The starting design is an antibody Fv that sits against a phosphotransferase system EIIB component type 2/3 domain-containing protein from Eubacteriales, possibly just one domain of it. All structures and binding changes here come from computation, with no measurement to confirm them.

Target: MLKIIVVCGMGLGSSHYISMNVIDILKSHEIHANVENCDLLSAFSKEGHIFIGADYFMEQLEDQPFKVCLDDLFDKEELEKKLLEAVDSFYESN

Starting design: VH: QVQLQQSGAEVKKPGESLKISCKGSGYSFTDFALGWVRQMPGKGLEWMGIISPDESSTRYSPSFQGQVTISADKSISTAYMQWSSLKASDTAMYYCARNPFEPRSSRGYHPEQVMDIWGQGTMVTVSS VL: DIQMTQSPSTLSASVGDRVTITCRASQSIKNYLAWYQQKPGKAPKLLIYQASTLESGVPSRFSGSESGTEFTLTISSLQPDDFATYYCQQGRLIPHTFGQGTKLEIK

Modelled complex:
């Protein structure tokens, strides 16, 4: 099962928005995945296949091979393009 | 009024345990991380570690990993630092400070990773 | 870990002087650099974040700049209230290391 980790700062508002968009994109493309939210500090110990978040957060996670680095967290077109590319890249490597 | 209120000064002997506190008020406690800073007498600031109170996740400076325990009880808006066995070299001022961790996508910057509000400090003195 | 090297360690100056304090990072930290002021017996106070942005309530005589991995705090006309110890801190990567400090003393 593909596991996607959405990494956000403190608080719940923006992480829920990104997670809901991720779920919508995956559903519309018939991709089965588990989507979880966490803050940056928790992300250092999370197990997942693809990590998504702002560049600042993704830069901290140097050991993660599949990252979606977002320039604008509210740009759904950016998210969709980068997410689908990461999913394709993950399955090509595994 | 945003405040971090730290517990009072401590005088201890080597080998004793200690738990000091940092209580946040005037803001949503779980929306911010809390960092801890040591300042030995006459010395500079040393970053010790940070906690996310919402998830109770922590990261420590390598110099302090295994030396102290950082924890939080979000139900009472309080973070803690704890020693199981104090040393004379633990004599220092200990500050807690608030770290905003909010994402800012459209502006391309974050005020996160700064310490914007500081507690008054807890002086810990460890001597025979 | 990112090492922050601050210079000078001590700076003597007179009221009205223009003073400059420098902090150098051991690797790129982009603009994730903060400056703090600390007076004896008091907690540090945030002055500048993101290398050059003044915190609310900080006098405009304080300014920050960056060039590569070198960061500068400038006080354009030193006031009596400005005699203190100053620290830089990088915020790009955990652990968020501080510089060693610069003590600004009255001449």
């Amino acid at each position: 099962m593909l596991k996607i980790i959405v990494v956000c700062g403190m608080g719940l508002g923006s992480s829920h928005y990104i997670s809901m968009n991720v779920i919508d994109i995956l559903k519309s493309h018939e991709i089965h995945a588990n989507v979880e939210n966490c803050d940056l500090l928790s992300a250092f110990s999370k197990e997942g296949h693809i990590f998504i978040g702002a560049d600042y957060f993704m830069e901290q996670l140097e050991d993660q091979p599949f990252k979606v680095c977002l320039d604008d967290l509210f740009d759904k077109e950016e998210l969709e393009k980068k997410l689908l590319e990461a999913v394709d890249s993950f399955y090509e490597s595994n | 009024q945003v405040q971090l209120q730290q517990s009072g000064a401590e005088v201890k002997k080597p080998g004793e345990s200690l738990k000091i506190s940092c209580k946040g008020s005037g803001y949503s406690f779980t929306d911010f991380a809390l960092g801890w800073v040591r300042q030995m007498p006459g010395k500079g600031l040393e970053w010790m570690g940070i906690i996310s109170p919402d998830e109770s996740s922590t990261r420590y400076s390598p110099s302090f990993q295994g030396q102290v325990t950082i924890s939080a009880d979000k139900s009472i808006s309080t973070a803690y630092m704890q020693w199981s066995s104090l040393k004379a070299s633990d004599t220092a001022m200990y500050y807690c400070a608030r770290n905003p961790f909010e994402p800012r996508s459209s502006r391309g910057y974050h005020p996160e990773q700064v310490m914007d509000i500081w507690g008054q400090g807890t002086m810990v003195t460890v001597s025979s | 870990d990112i090492q922050m090297t601050q210079s000078p360690s001590t700076l003597s100056a007179s009221v009205g002087d223009r003073v400059t304090i420098t902090c150098r990072a051991s690797q790129s930290i982009k603009n994730y650099l903060a400056w703090y002021q600390q007076k004896p017996g008091k907690a540090p106070k945030l002055l500048i974040y993101q290398a050059s942005t003044l915190e609310s309530g900080v006098p405009s005589r304080f300014s920050g700049s960056e060039s590569g991995t070198e960061f500068t705090l400038t006080i354009s006309s030193l006031q009596p209230d400005d005699f203190a110890t100053y620290y830089c801190q990088q915020g790009r990567l955990i652990p968020h290391t501080f510089g060693q400090g610069t003590k600004l003393e009255i001449k």

Numbering is sequential along each chain. Residues marked heavy or light are the antibody's; all others are the target's. Heavy CDR-H2 lies across Asp39 and the helical Leu41, Ser42 and Phe44, while heavy Ala33, Ser52 and Phe101 meet the loop residue Met10. The light chain faces Tyr56, Glu59 and Gln60. Each variant is compared with the parent sequence, the best design so far.

Would heavy Asp31Ser with heavy Gln113Trp strengthen the grip on the target? Prediction: No, binding stays roughly where it was. Heavy position 31, in CDR-H1, only grazes Met10 either way. In CDR-H3, tryptophan gives up glutamine's hydrogen bond and packing with Tyr56 and rests on Leu40, perhaps an even trade.

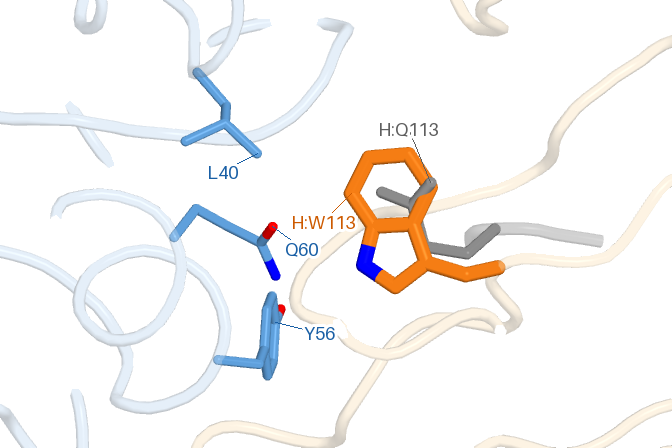
Heavy Gln113Trp near Leu40, Tyr56 and Gln60, with the old side chain gray, the new one orange and target residues blue. Here and below, any dashes link polar atoms that lie close in one sampled model; only those that persist from model to model count as bonds in the text.

Does the heavy Gln113Leu variant still hold on as well as the parent sequence? Prediction: Yes, about as well. Leucine packs against Tyr56 but cannot hydrogen-bond to it, suggesting that glutamine's bond adds little.

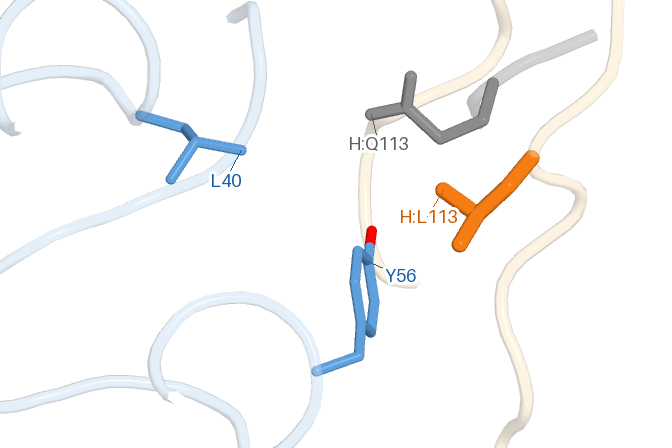
Heavy Gln113Leu beside Leu40 and Tyr56.

How is binding affected by heavy Ile50Asp with light Gly91Thr? Prediction: Very negatively. Heavy Ile50, in CDR-H2, packs on Leu41, and light Gly91, in CDR-L3, makes a backbone hydrogen bond to Tyr56. The variant cannot be placed reliably. A charge against leucine is a plausible cause, though either change could contribute.

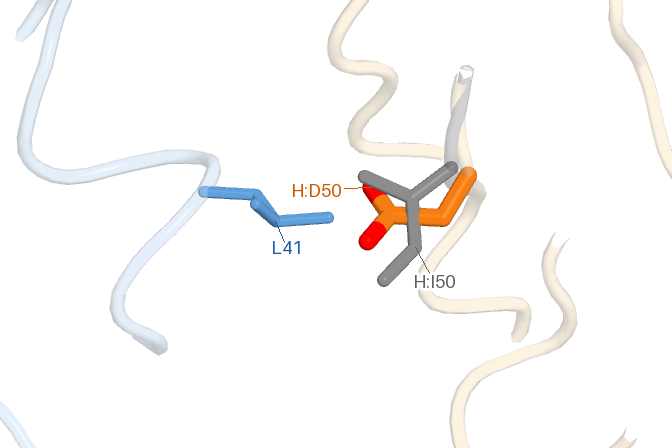
Heavy Ile50Asp near Leu41, overlaid on the parent's pose.

Would light Gly91Asn tighten the hold? Prediction: No, it stays much the same. Asparagine makes no lasting target contact, so glycine's backbone bond to Tyr56 appears dispensable.

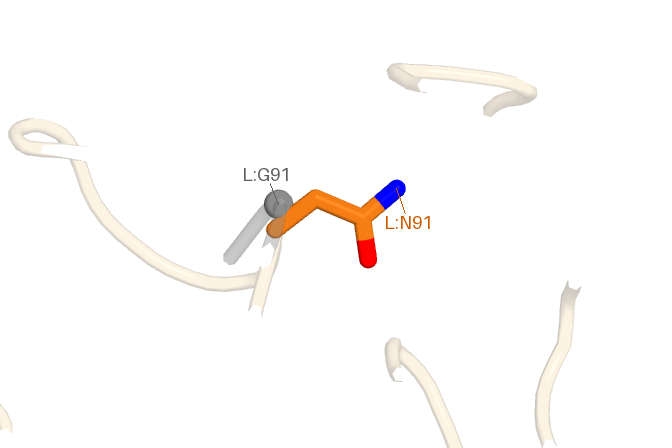
Light Gly91Asn, with no target residue close enough to draw.

Does the heavy Ile50His variant bind as well as before? Prediction: No, far less well. Isoleucine's packing on Leu41 gives way to an uncertain binding mode. Histidine and aspartate are both more polar and differently shaped, so this spot probably needs an aliphatic side chain.

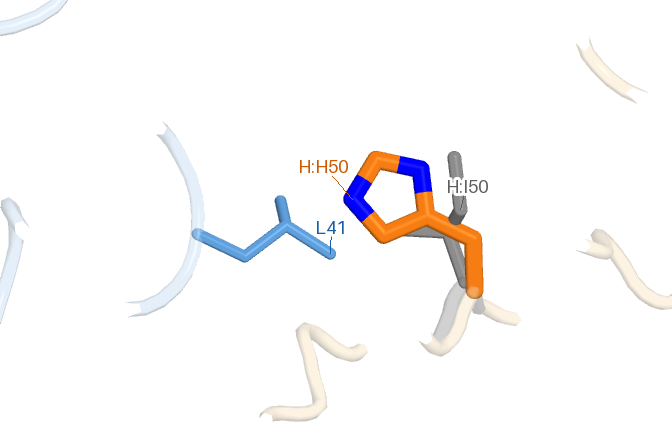
Heavy Ile50His near Leu41, overlaid on the parent's pose.

What does heavy Pro111Val do to binding? Prediction: It improves it. Proline at this CDR-H3 position has no stable target contact, whereas valine packs on Tyr56, and heavy Tyr109 now reaches Asp71. A nonpolar side chain suits the aromatic ring, and removing proline may let the loop settle. This variant becomes the parent sequence.

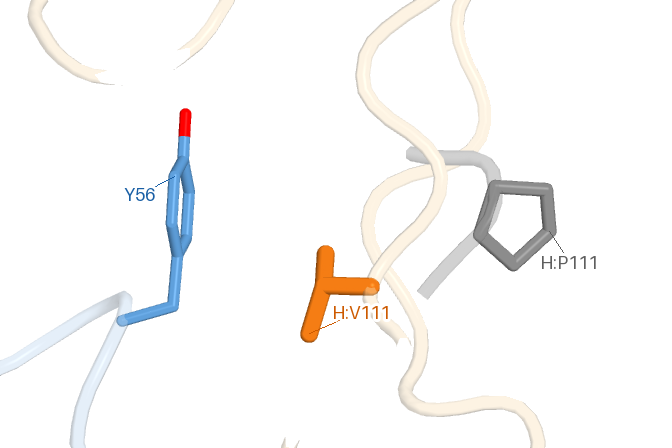
Heavy Pro111Val beside Tyr56, with the old binder overlaid on the new pose.

Would heavy Ser106Gly strengthen binding? Prediction: No, it hardly moves. Neither residue at this CDR-H3 position keeps a steady contact with the target.

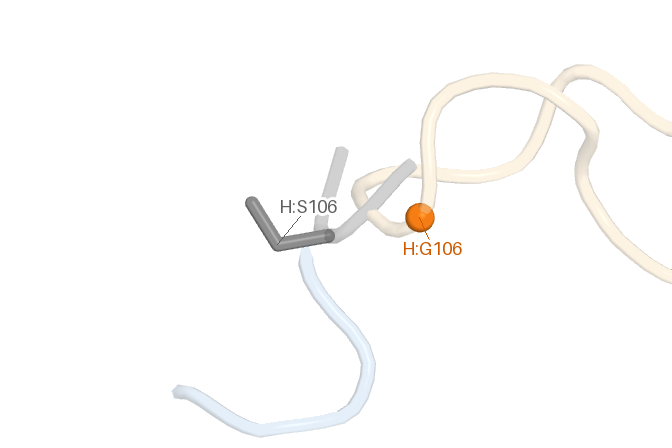
Heavy Ser106Gly, the old binder overlaid on the new pose, with no target residue close enough to draw.

Does the heavy Ser57Lys variant keep its hold? Prediction: No, it holds on much less well. This CDR-H2 serine hydrogen-bonds to Asp39 and Ser42 and nestles against Leu41. With lysine, no dependable pose emerges. Although its charge complements Asp39, it is probably too long for the space.

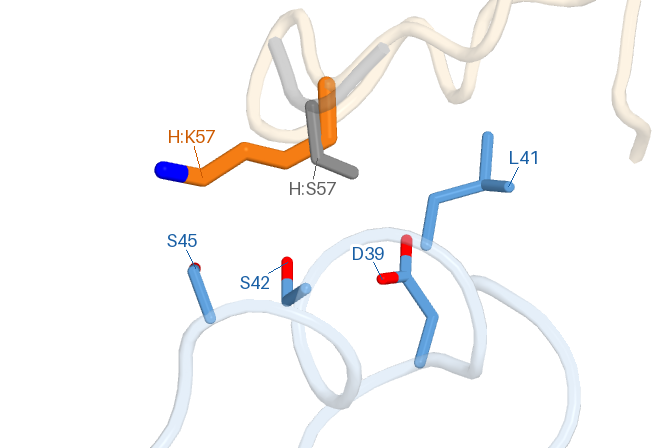
Heavy Ser57Lys among Asp39, Leu41, Ser42 and Ser45.

How does binding respond to heavy Ser52Asn? Prediction: Very positively. Like serine, this CDR-H2 asparagine hydrogen-bonds to Asp39 and packs on Met10, but it also bonds to the Met10 backbone. Its amide seems to bridge strand and loop. Heavy Phe101 gains packing on Gly9, and heavy Glu102 bonds to and packs on Met10. These gains apparently outweigh the loss of heavy position 52's contact with Leu41 and of hydrogen bonds from heavy Glu55 to Asp39 and Ser42, and from heavy Ser57 to Ser42. The change is carried forward.

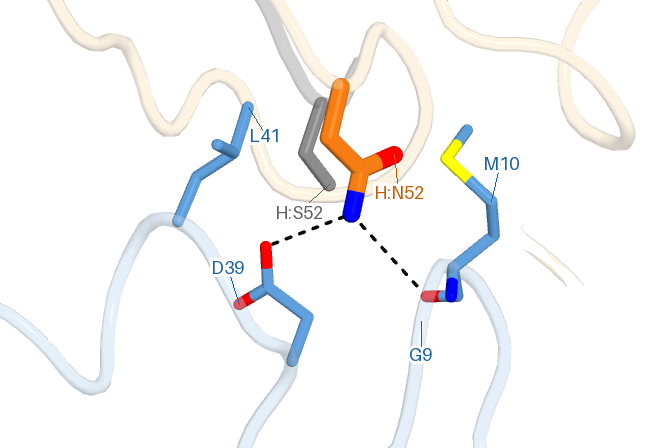
Heavy Ser52Asn among Gly9, Met10, Asp39 and Leu41.

Would heavy Ser106Asp with heavy Gly108Arg improve the grip? Prediction: No, it stays about level. In the current parent, heavy Ser106 shares a backbone hydrogen bond with Leu73 and packs on Phe74; aspartate merely brushes Phe74. Arginine, like glycine, only skims Asp71. Heavy Arg107 swaps packing on Asp72 for a salt bridge, which may offset the losses.

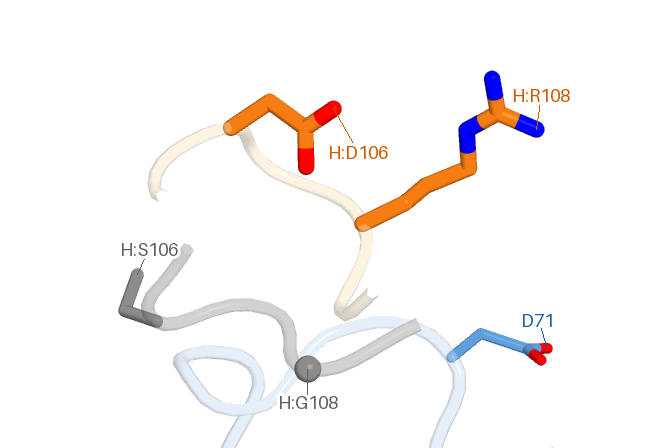
Heavy Ser106Asp and Gly108Arg near Asp71, with the old binder overlaid on the new pose.

Does the variant with heavy Asp54Glu and light Gly91Met hold on as well as before? Prediction: Yes, and even better. In CDR-H2, the longer glutamate reaches Leu12, where aspartate had no regular contact. Methionine keeps glycine's backbone bond to Tyr56. Heavy Ser106 gains a hydrogen bond to Asp72, while heavy Ala33, Glu102 and Arg107 lose contacts with Met10, Gly11 and Asp72, respectively. Neither change can be credited alone, and both enter the parent sequence.

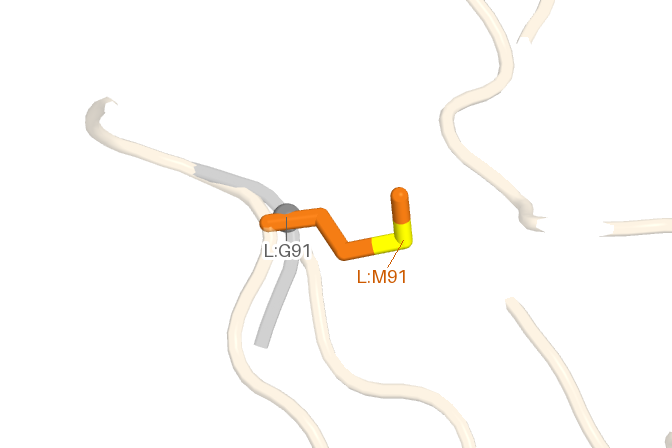
Light Gly91Met, with no target residue close enough to draw.

How is binding affected by heavy Phe32Tyr with light His96Trp? Prediction: It isn't, really. Either ring at heavy position 32 in CDR-H1 scarcely meets Met10, and tryptophan preserves histidine's hydrogen bond from CDR-L3 to Tyr56. Heavy Tyr109 gains packing on Asp72, while heavy Glu54, Pro103 and Ser106 lose contacts with Leu12, Phe57 and Asp72, respectively.

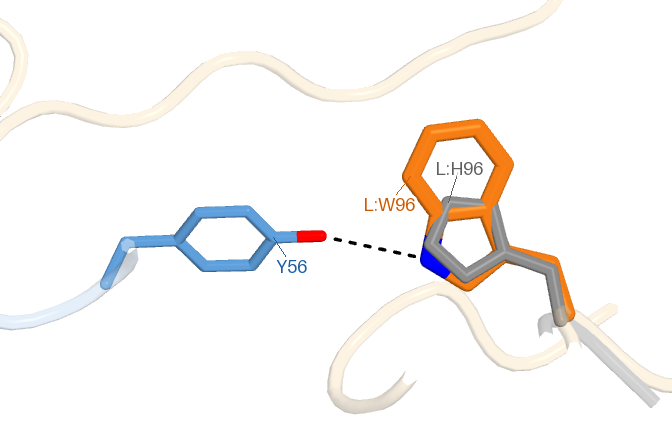
Light His96Trp beside Tyr56.

Would heavy Gln113Leu strengthen binding in the current parent sequence? Prediction: No, it remains about the same. Glutamine now only packs on Tyr56, as leucine does. Heavy Glu54 leaves Leu12 and heavy Ser106 loses its Asp72 bond, suggesting that neither contact is essential.

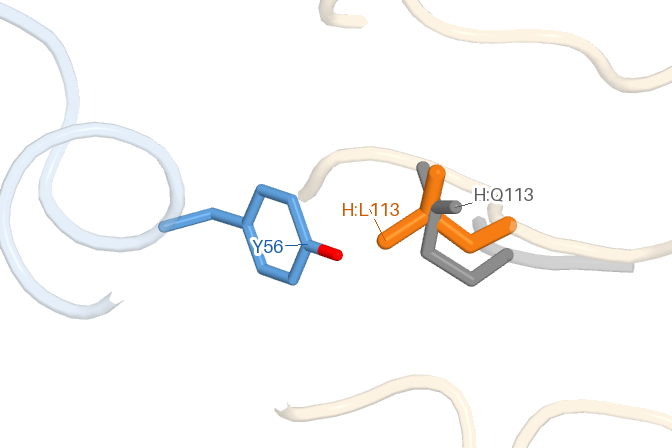
Heavy Gln113Leu beside Tyr56.

Does the variant with heavy Glu55Pro and heavy Arg59Pro hold on as well as before? Prediction: No, far less well. The original residues pack on Asp39 and Phe44, respectively, and the variant has no trustworthy pose. Proline restricts the backbone and lacks an amide hydrogen, so either change could distort CDR-H2.

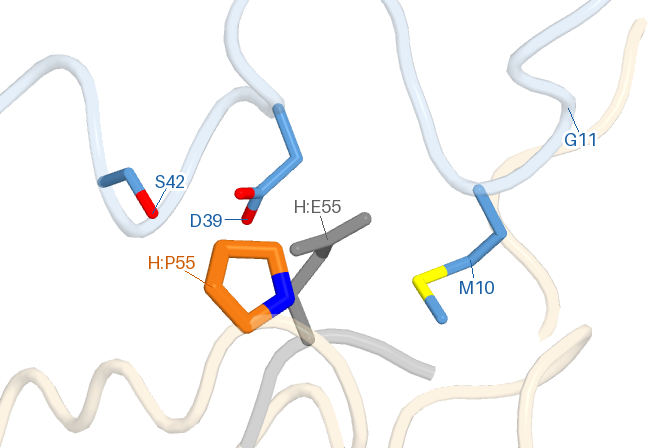
Heavy Glu55Pro near Met10, Gly11, Asp39 and Ser42.

What effect does heavy Phe101Leu have on binding? Prediction: Very little. In CDR-H3, phenylalanine covers Gly9, Met10, Leu40 and Leu41. The smaller leucine retains the first two, which may be the ones that matter more. Heavy Ser106 again loses its Asp72 bond.

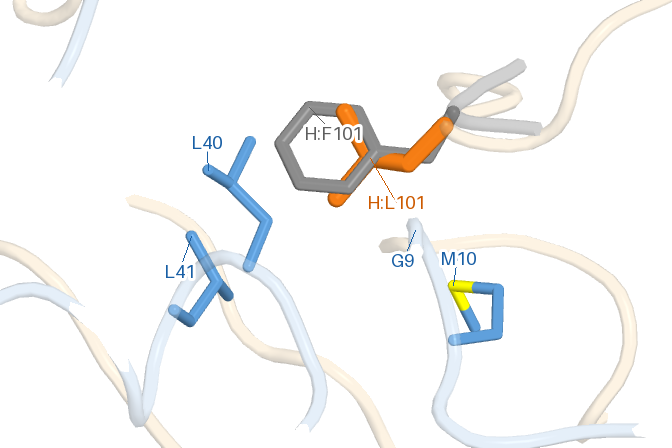
Heavy Phe101Leu among Gly9, Met10, Leu40 and Leu41.

Would heavy Asn52Tyr with heavy Phe101Met strengthen the grip? Prediction: No, it weakens it greatly. Tyrosine packs on Gly9, Asp39, Leu40 and Leu41 but forfeits asparagine's bonds to Met10 and Asp39. Methionine keeps only phenylalanine's Gly9 contact, and heavy Glu54, Glu55 and Glu102 also lose packing. Losing the polar bridge is a likely cause, but both residues leave Met10, so the blame cannot be separated.

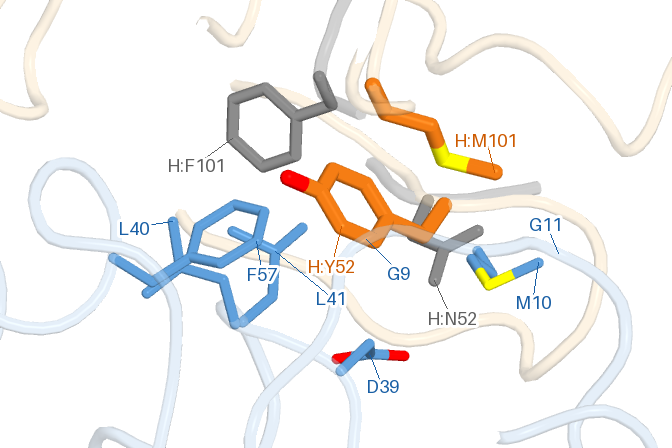
Heavy Asn52Tyr and Phe101Met around Gly9, Met10, Asp39, Leu40 and Leu41.

Does the variant with heavy Ser57Lys and heavy Arg59Asn bind as well as its parent? Prediction: No, it binds far more weakly. Lysine packs on Leu41 and Ser42 but lacks serine's bond to Asp39. Asparagine barely reaches Phe44, where arginine packed, and heavy Ser106's Asp72 bond disappears. Lysine's earlier result on its own suggests it explains much of the drop.

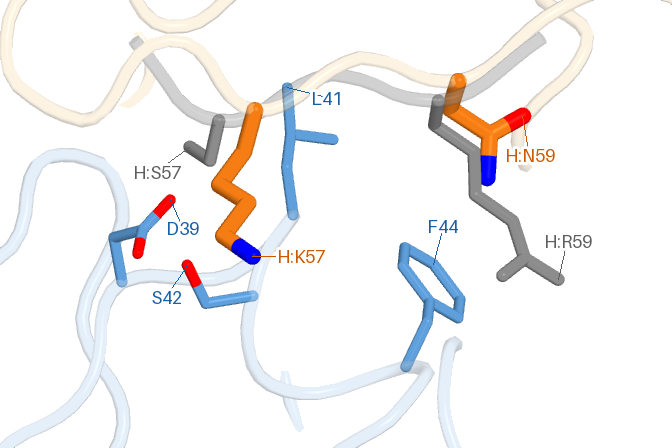
Heavy Ser57Lys and Arg59Asn near Asp39, Leu41, Ser42 and Phe44.

The best design overall carries heavy Ser52Asn, Asp54Glu and Pro111Val, plus light Gly91Met. Its interface is modelled with confidence, and it is predicted to bind far better than the start.

Final design: VH: QVQLQQSGAEVKKPGESLKISCKGSGYSFTDFALGWVRQMPGKGLEWMGIINPEESSTRYSPSFQGQVTISADKSISTAYMQWSSLKASDTAMYYCARNPFEPRSSRGYHVEQVMDIWGQGTMVTVSS VL: DIQMTQSPSTLSASVGDRVTITCRASQSIKNYLAWYQQKPGKAPKLLIYQASTLESGVPSRFSGSESGTEFTLTISSLQPDDFATYYCQQMRLIPHTFGQGTKLEIK

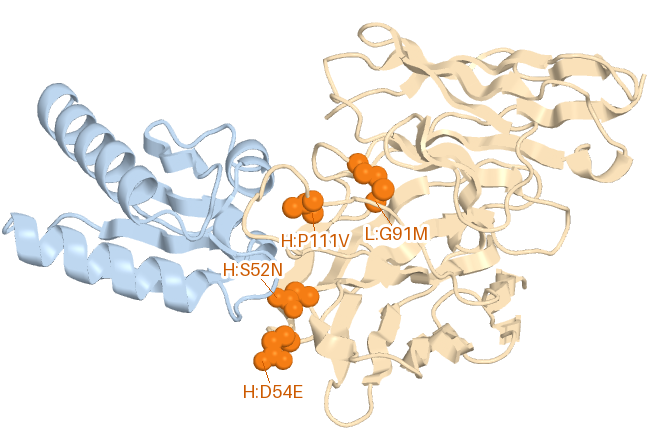
The final complex, target pale blue and binder pale orange, with side chains that differ from the start as orange spheres.

The predictions favor a closely fitted CDR-H2: aliphatic isoleucine at heavy 50 against Leu41, asparagine at heavy 52 bridging Asp39 and the Met10 backbone, and a small hydrogen-bonding serine at heavy 57. They also favor valine at heavy 111 against Tyr56, and phenylalanine or leucine at heavy 101 over Gly9 and Met10. Heavy Glu54 and light Met91 are supported only as a pair. Light Lys30 and Arg92 supply positive charge opposite Glu59, though neither was varied. Heavy 106 and 113 appear tolerant.

The changes predicted to be worth avoiding are polar replacements at heavy 50, lysine at heavy 57, paired prolines at heavy 55 and 59, and tyrosine at heavy 52 together with methionine at heavy 101.